Q: A phenylalanine on a strand of this archaeal ParE toxin, from the parDE type II toxin-antitoxin system, sits in a site rich in lysines. What does a nanobody need to bind there?

The target is: MTYKAFFTPTFEKQLKQAKKKDKTLSDRLKKSIKKVCENHEAGKPLKHDLKGTRRIHLNPFVLVYSIEGETVAFHYYEHHDKAY

The starting nanobody is: QVQLVESGGGSVQAGGSLRLSCAASGKTFSINNMGWFRQAPGKEREGVAALSVSVGFTYYADSVKGRFTVSLDNAKNTVYLQMNSLKPEDTALYYCAASTSKIFVFLDVNGYYYWGQGTQVTVSA

Structure prediction before any mutation:
Amino acid sequence: MTYKAFFTPTFEKQLKQAKKKDKTLSDRLKKSIKKVCENHEAGKPLKHDLKGTRRIHLNPFVLVYSIEGETVAFHYYEHHDKAY
Amino acid sequence: QVQLVESGGGSVQAGGSLRLSCAASGKTFSINNMGWFRQAPGKEREGVAALSVSVGFTYYADSVKGRFTVSLDNAKNTVYLQMNSLKPEDTALYYCAASTSKIFVFLDVNGYYYWGQGTQVTVSA
């Protein structure tokens, strides 16, 4: 079962910028979106994680998302040094 | 309201290519989901490809992955389905669909509110 996706305004802006500036990152982000929506438990919580929030690694970045019902909300990605 | 008109269907031999077009008109600025569906005789309508208008994210049914490409021309409010390496199993009536939902619904047929009339694709062996 594939979960639905909500892209927050922050994440939409990041995706548009990645598409223009870094096609490889854009493609990796798209693969991660698909992976998470097909298996929402693919990411894991970090030590400072709020309940319901998950992260999937895209070295050197992490992609942060949450799940509400059958919808995955993609919040943002950032360099993993800042995510801690 | 949104109206969708498909074109580009036809007959082709296996291994061939076709490009379908779907022109959207009306309140198109509110469309966030565009998709292609198909229905063969005696079968249920199934999802083929979907696109998120806001970010250009695309998703494909496993049966067409690597062979079909969905794309959007925002200036013309037109979505395309490029179909390569066609097989007899691809024979179907192909529908364009759209939704104004802010949530990307992938290939969930129930998430699409506007539908075209369909364009026939026939692939002979």

A: Mutations offer clues, though every structure and effect here comes from computation rather than experiment. Residues are numbered sequentially along each chain, not by an antibody scheme.

Q: The binder's S54, in CDR2, hydrogen-bonds to target E12. Could S54N boost binding?

A: No, predicted binding stays level. Asparagine only grazes target E12 and K16, which suggests the lost hydrogen bond is worth little. The starting sequence remains the working design.

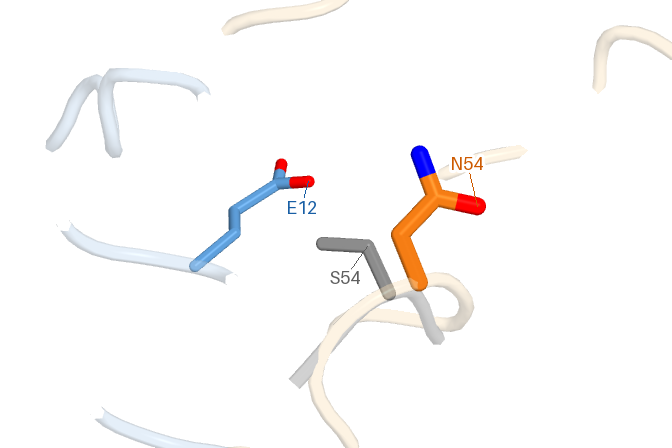
S54N beside target E12, with the old side chain gray, the new one orange and target residues blue. Only one of the repeated predictions is pictured each time, with dashes for its possible hydrogen bonds; only those that persist from model to model count as bonds in the text.

Q: In CDR3, D108 makes only glancing contact with target K4. Does D108F give better affinity?

A: No, predicted affinity is far poorer, and no reliable binding arrangement emerges. So faint a contact hardly explains this, though the negative charge may matter near the lysine, or aspartate may support the loop's shape.

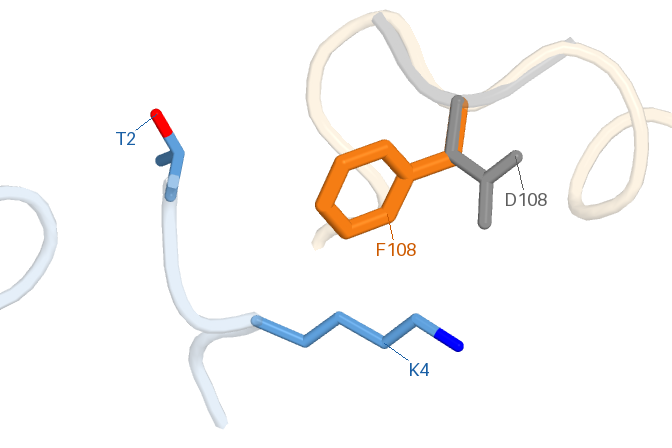
D108F laid onto the earlier design's pose, near target T2 and K4.

Q: V55 in CDR2 rests against target F7, E12 and L15. Does V55D disrupt association?

A: Yes, modelled association is severely disrupted, with no dependable pose. The mutation probably forces a charge against the target's nonpolar F7 and L15, where its E12 would add repulsion.

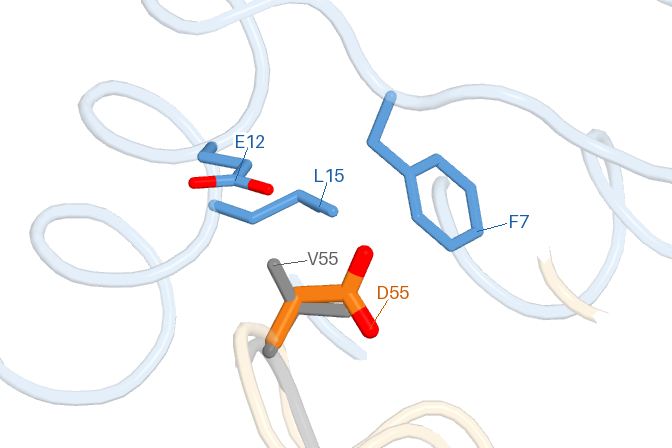
V55D laid onto the earlier design's pose, with target F7, E12 and L15.

Q: Its neighbor G56 just brushes target K30. Could G56D strengthen binding?

A: Yes, it is predicted to boost binding. D56 forms a salt bridge with target K19 and a backbone hydrogen bond to K30, while the binder's K102 and I103 gain contact with target F6. An acid plausibly suits this lysine-rich helical surface. G56D joins the working design.

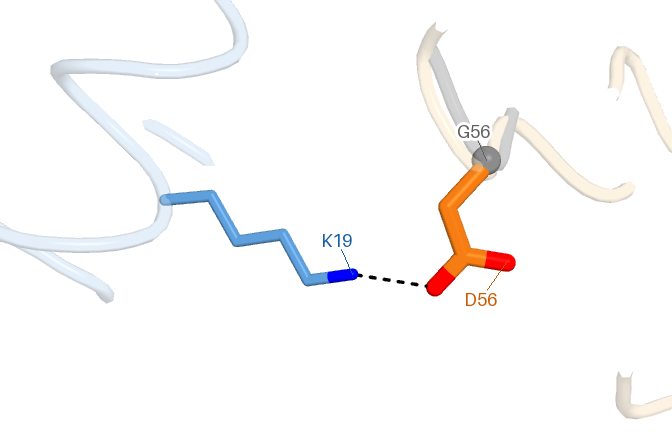
G56D with target K19.

Q: Y59 in CDR2 lies against target K34 and hydrogen-bonds to E38. Does Y59M improve on the working design's affinity?

A: No, computed affinity is poorer. Methionine still touches target K34 but has no hydroxyl to offer E38, which may account for the drop. The binder's K102 also loses contact with target F6.

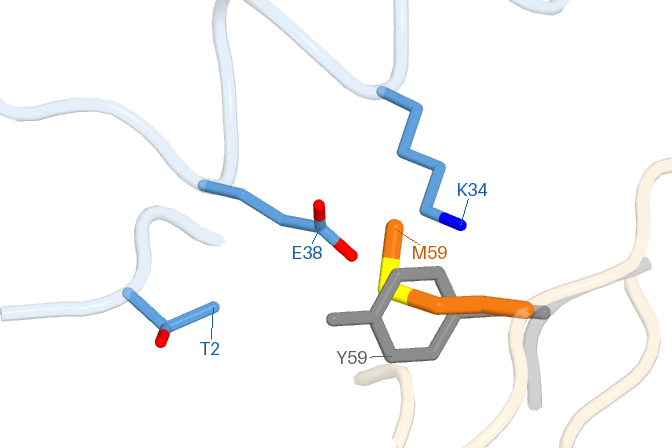
Y59M among target T2, K34 and E38.

Q: Does Y59P, replacing that same tyrosine, disrupt association?

A: Yes, association is expected to suffer. Proline makes no lasting contact with the target and may also strain the backbone. Both replacements give up the bond to target E38, a likely shared cause, so Y59 stays.

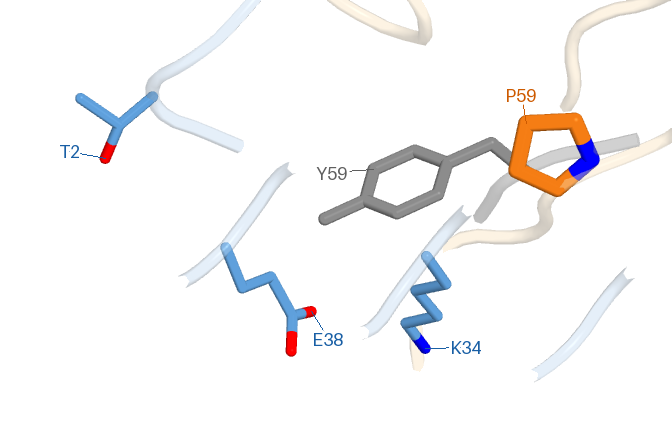
Y59P among target T2, K34 and E38.

Q: In the working design, CDR2's F57 leans on target K30 and I33. Could F57L boost binding?

A: Yes, predicted binding improves. Leucine settles against target K30 and K34. The binder's T58 gains a backbone hydrogen bond to target K34, its D108 forms a salt bridge with target K4, and its framework K65 no longer sits near the like charge of K34. Binder K102 and I103 do lose contact with target F6. The smaller side chain may let the whole nanobody seat better. The working design now carries G56D and F57L.

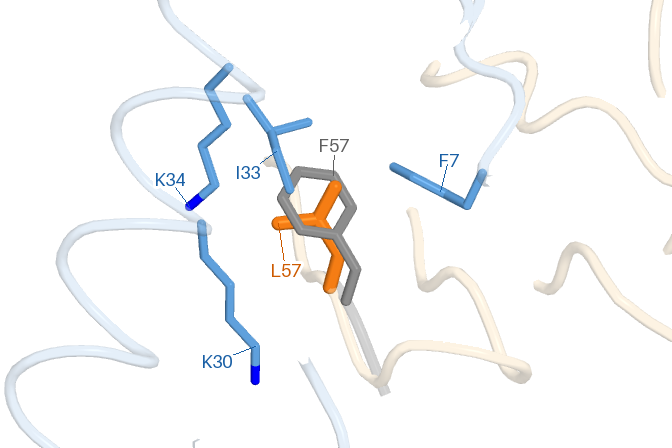
F57L with target F7, K30, I33 and K34.

Q: I103 in CDR3 touches target K4 and T71. Does I103V give better affinity?

A: No, computed affinity is about equal. Valine meets target K4, A5 and F6, apparently an even trade of contacts along the strands. The working design keeps I103.

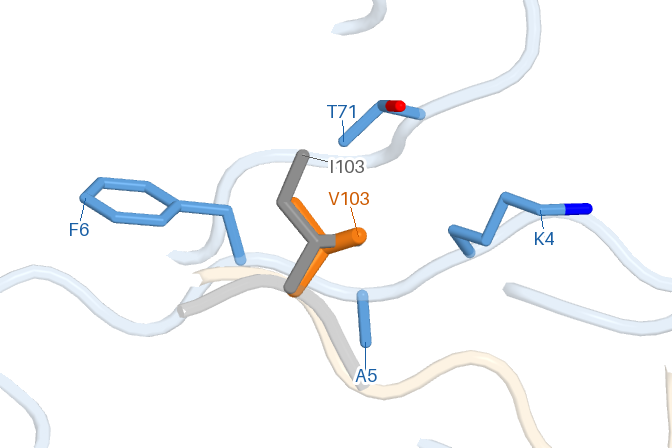
I103V with target K4, A5, F6 and T71.

Q: F106 in CDR3 nestles among target T2, Y3, K4, A5 and C37. Does F106N disrupt association?

A: Yes, modelled association weakens. Asparagine touches target T2 and hydrogen-bonds to the backbone of Y3, which probably cannot replace the ring's broad coverage. Elsewhere, binder D56, L57 and D108 add contacts with target K30, I33 and K4 respectively, but binder Y59 loses its bond to E38, and V105 its contact with K4.

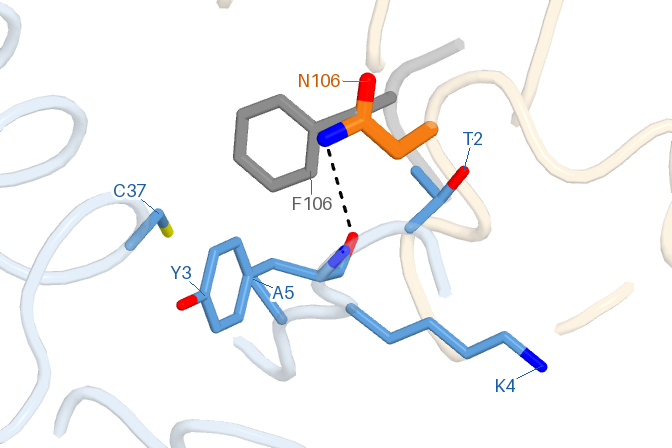
F106N with target T2, Y3, K4, A5 and C37.

Q: The binder's N33, in CDR1, has no consistent contact with the target. Could N33Q boost binding?

A: No, binding is expected to stay level. Glutamine does not engage the target either. The salt bridge from binder D108 to target K4 disappears at no evident cost, and the mutation is not kept.

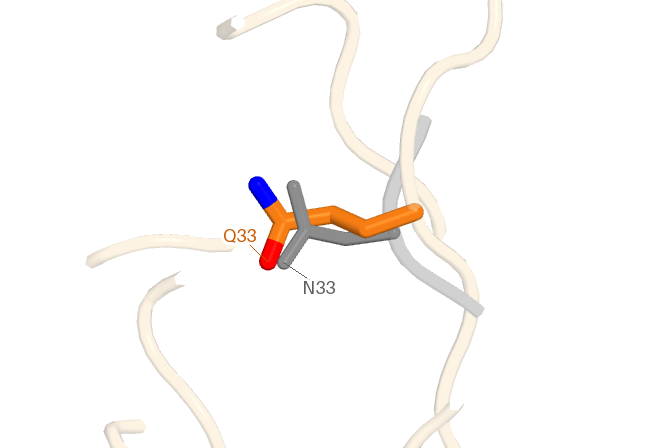
N33Q, with no target residue close enough to be drawn.

Q: T58 in CDR2 makes a backbone hydrogen bond to target K34. Does T58I give better affinity?

A: No, predicted affinity is much the same. The bond survives, presumably because it does not depend on the side chain. Binder D56 gains a salt bridge to target K30 and binder K102 touches target F6, while D108 loses its bridge to target K4. T58 stays.

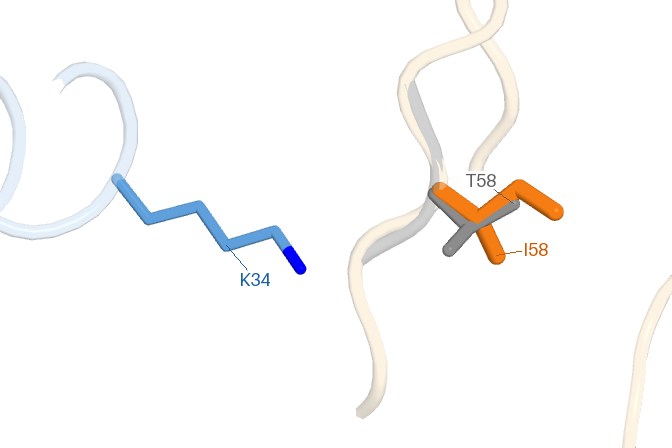
T58I beside target K34.

Q: F104 in CDR3 pairs with target A5 through a backbone-to-backbone hydrogen bond. Does F104M disrupt association?

A: Yes, association is predicted to weaken. Methionine keeps that bond and even adds contact with target F7, so the contacts do not explain the loss. Perhaps the ring helps hold CDR3 in shape.

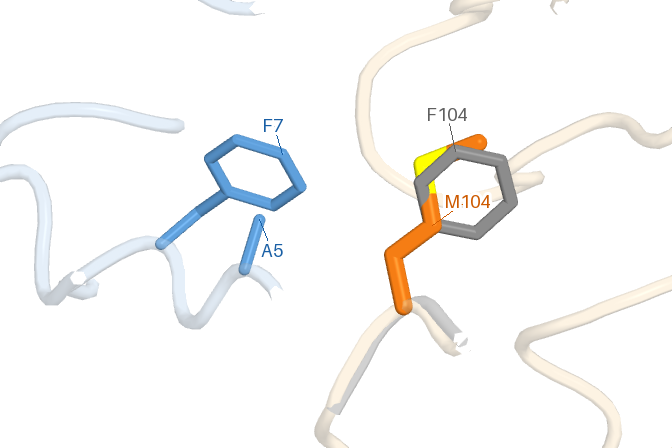
F104M with target A5 and F7.

Q: The binder's D56 has its salt bridge to target K19 and backbone bond to K30. Could D56Y boost binding?

A: No, it is expected to reduce binding. Tyrosine preserves the backbone bond but, being uncharged, cannot form the salt bridge. That points to the charge as part of aspartate's value here.

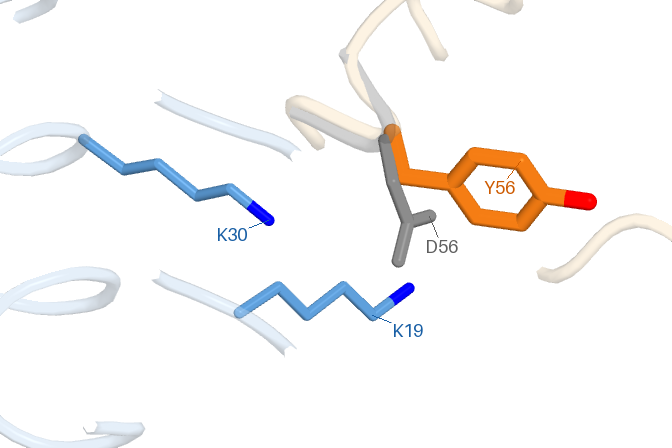
D56Y with target K19 and K30.

Q: Back at binder F106, which spans target T2 through A5 and C37, does F106L give better affinity?

A: No, modelled affinity is poorer. Of those partners, leucine retains only K4. Binder D108 also comes to rest on K4, while binder L57 loses target K34. With both polar and aliphatic replacements falling short, this spot seems to need the ring's breadth.

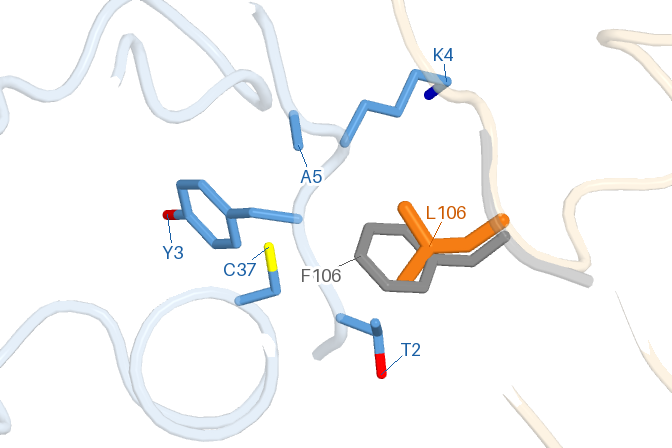
F106L with target T2, Y3, K4, A5 and C37.

Q: The binder's L57 sits against target K30 and K34. Does L57Y disrupt association?

A: Yes, predicted association is badly disrupted. Tyrosine touches target K30 and I33, as phenylalanine does, and binder D56 and T58 lose their backbone bonds to the target. The ring may push CDR2 off the helix, with the hydroxyl adding bulk and polarity that fit poorly.

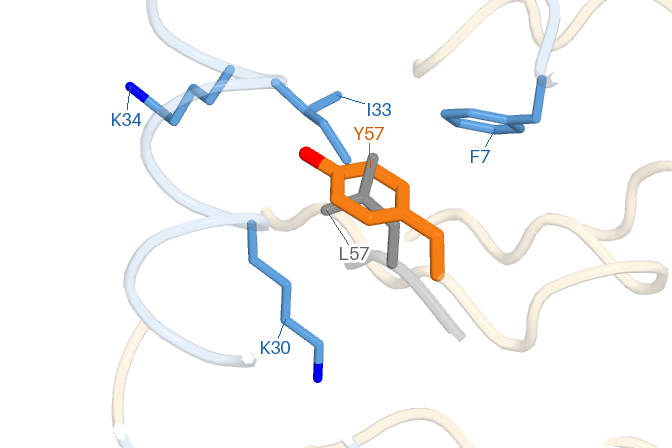
L57Y with target F7, K30, I33 and K34.

Q: That leucine's partners on the target are lysines. Could L57E boost binding?

A: No, computed binding falls sharply, and this design finds no trustworthy pose. Lysines have long hydrocarbon stems, and leucine probably lies against those, near the target's nonpolar F7 and I33. A partly buried carboxylate would be costly there.

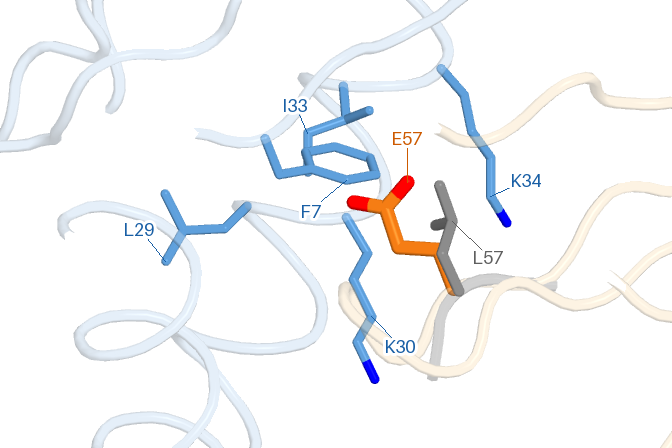
L57E laid onto the earlier design's pose, with target F7, L29, K30, I33 and K34.

Q: Returning to binder I103, against target K4 and T71, does I103R give better affinity?

A: No, expected affinity is about equal. Arginine lies along target K4, A5, F6 and T71 and hydrogen-bonds to T71, but brings a positive charge close to K4. These effects may cancel, or, given the valine result, the position may simply be tolerant. I103 stays.

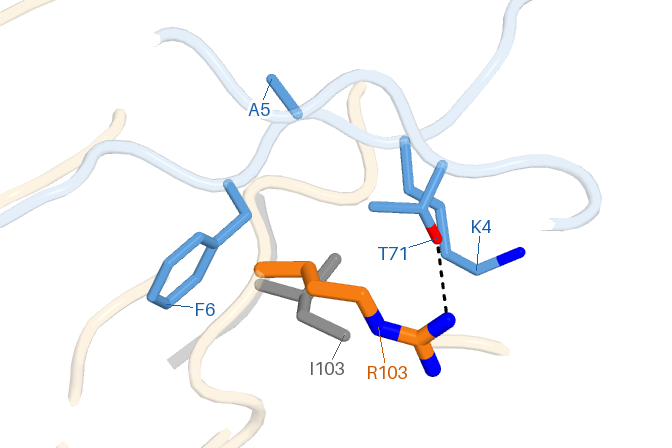
I103R with target K4, A5, F6 and T71.

Q: Does D56T, replacing the binder's link to target K19 and K30, disrupt association?

A: Yes, modelled association is greatly disrupted, leaving no pose reliable enough to read contacts from. Losing the charge is probably only part of it, since designs with glycine or tyrosine here still dock. Threonine branches close to the backbone, which may distort this loop.

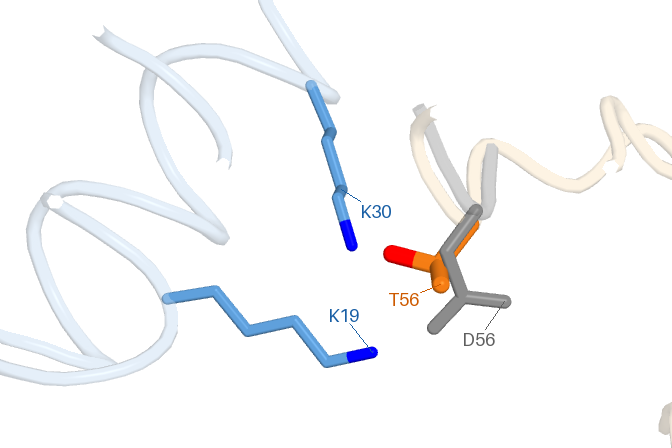
D56T laid onto the earlier design's pose, with target K19 and K30.

Q: At binder F104, with its backbone bond to target A5, could F104L boost binding?

A: No, predicted binding drops. Leucine keeps the bond and touches target A5 and F7. Binder L57, Y59 and I103 gain contacts with target I33, T2 and F6 respectively, while binder V55 loses target E12. As with methionine, added contacts do not help, hinting at a structural role for the ring. F104 stays.

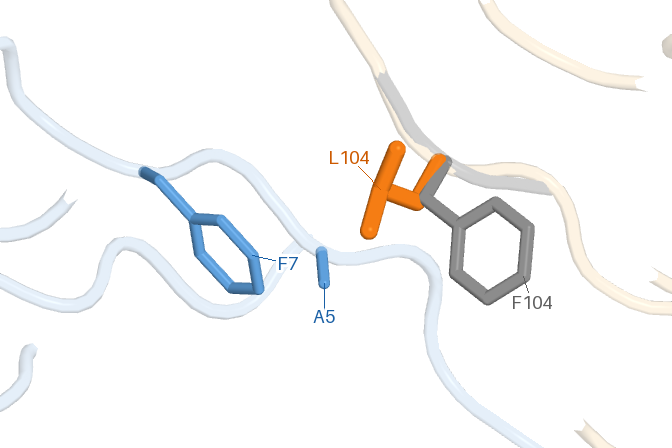
F104L with target A5 and F7.

Q: Which design is best overall?

A: The one carrying G56D and F57L. It is predicted to bind far better than the start, with moderate confidence in the modelled interface.

Its sequence is: QVQLVESGGGSVQAGGSLRLSCAASGKTFSINNMGWFRQAPGKEREGVAALSVSVDLTYYADSVKGRFTVSLDNAKNTVYLQMNSLKPEDTALYYCAASTSKIFVFLDVNGYYYWGQGTQVTVSA

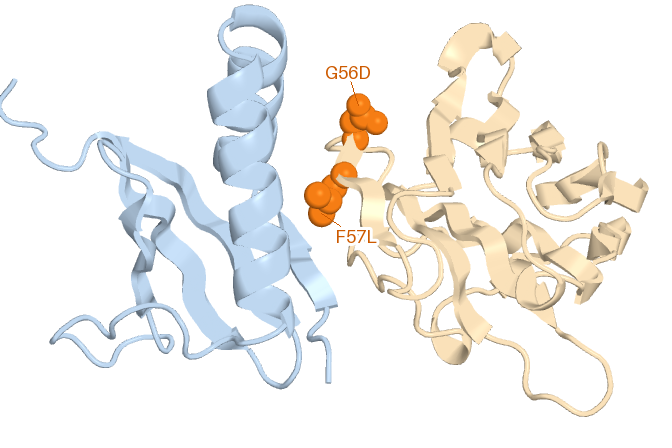
The whole final complex, with the target pale blue, the binder pale orange and the side chains from G56D and F57L as orange spheres.

Q: So what does this target want from a binder?

A: The predictions favor CDR2 against the target's helices and CDR3 along its strands. In CDR2, that means a nonpolar V55 by target F7 and L15, an acidic D56 reaching target K19, a compact hydrophobic L57 against target K30 and K34, and Y59 offering its hydroxyl to target E38. In CDR3, they favor phenylalanine at 104, whose backbone pairs with target A5, the broad ring of F106 over the target's N-terminal residues and C37, and aspartate kept at 108 near target K4. Binder positions 33, 54, 58 and 103 accept the mutations tried without benefit.

On the binder, the predictions argue against acids at 55 or 57, an aromatic ring at 57 or 108, tyrosine or threonine at 56, and giving up the rings at 59, 104 or 106. Even among so many lysines, an added acid appears to help only where it can reach a charged tip without displacing hydrophobic packing.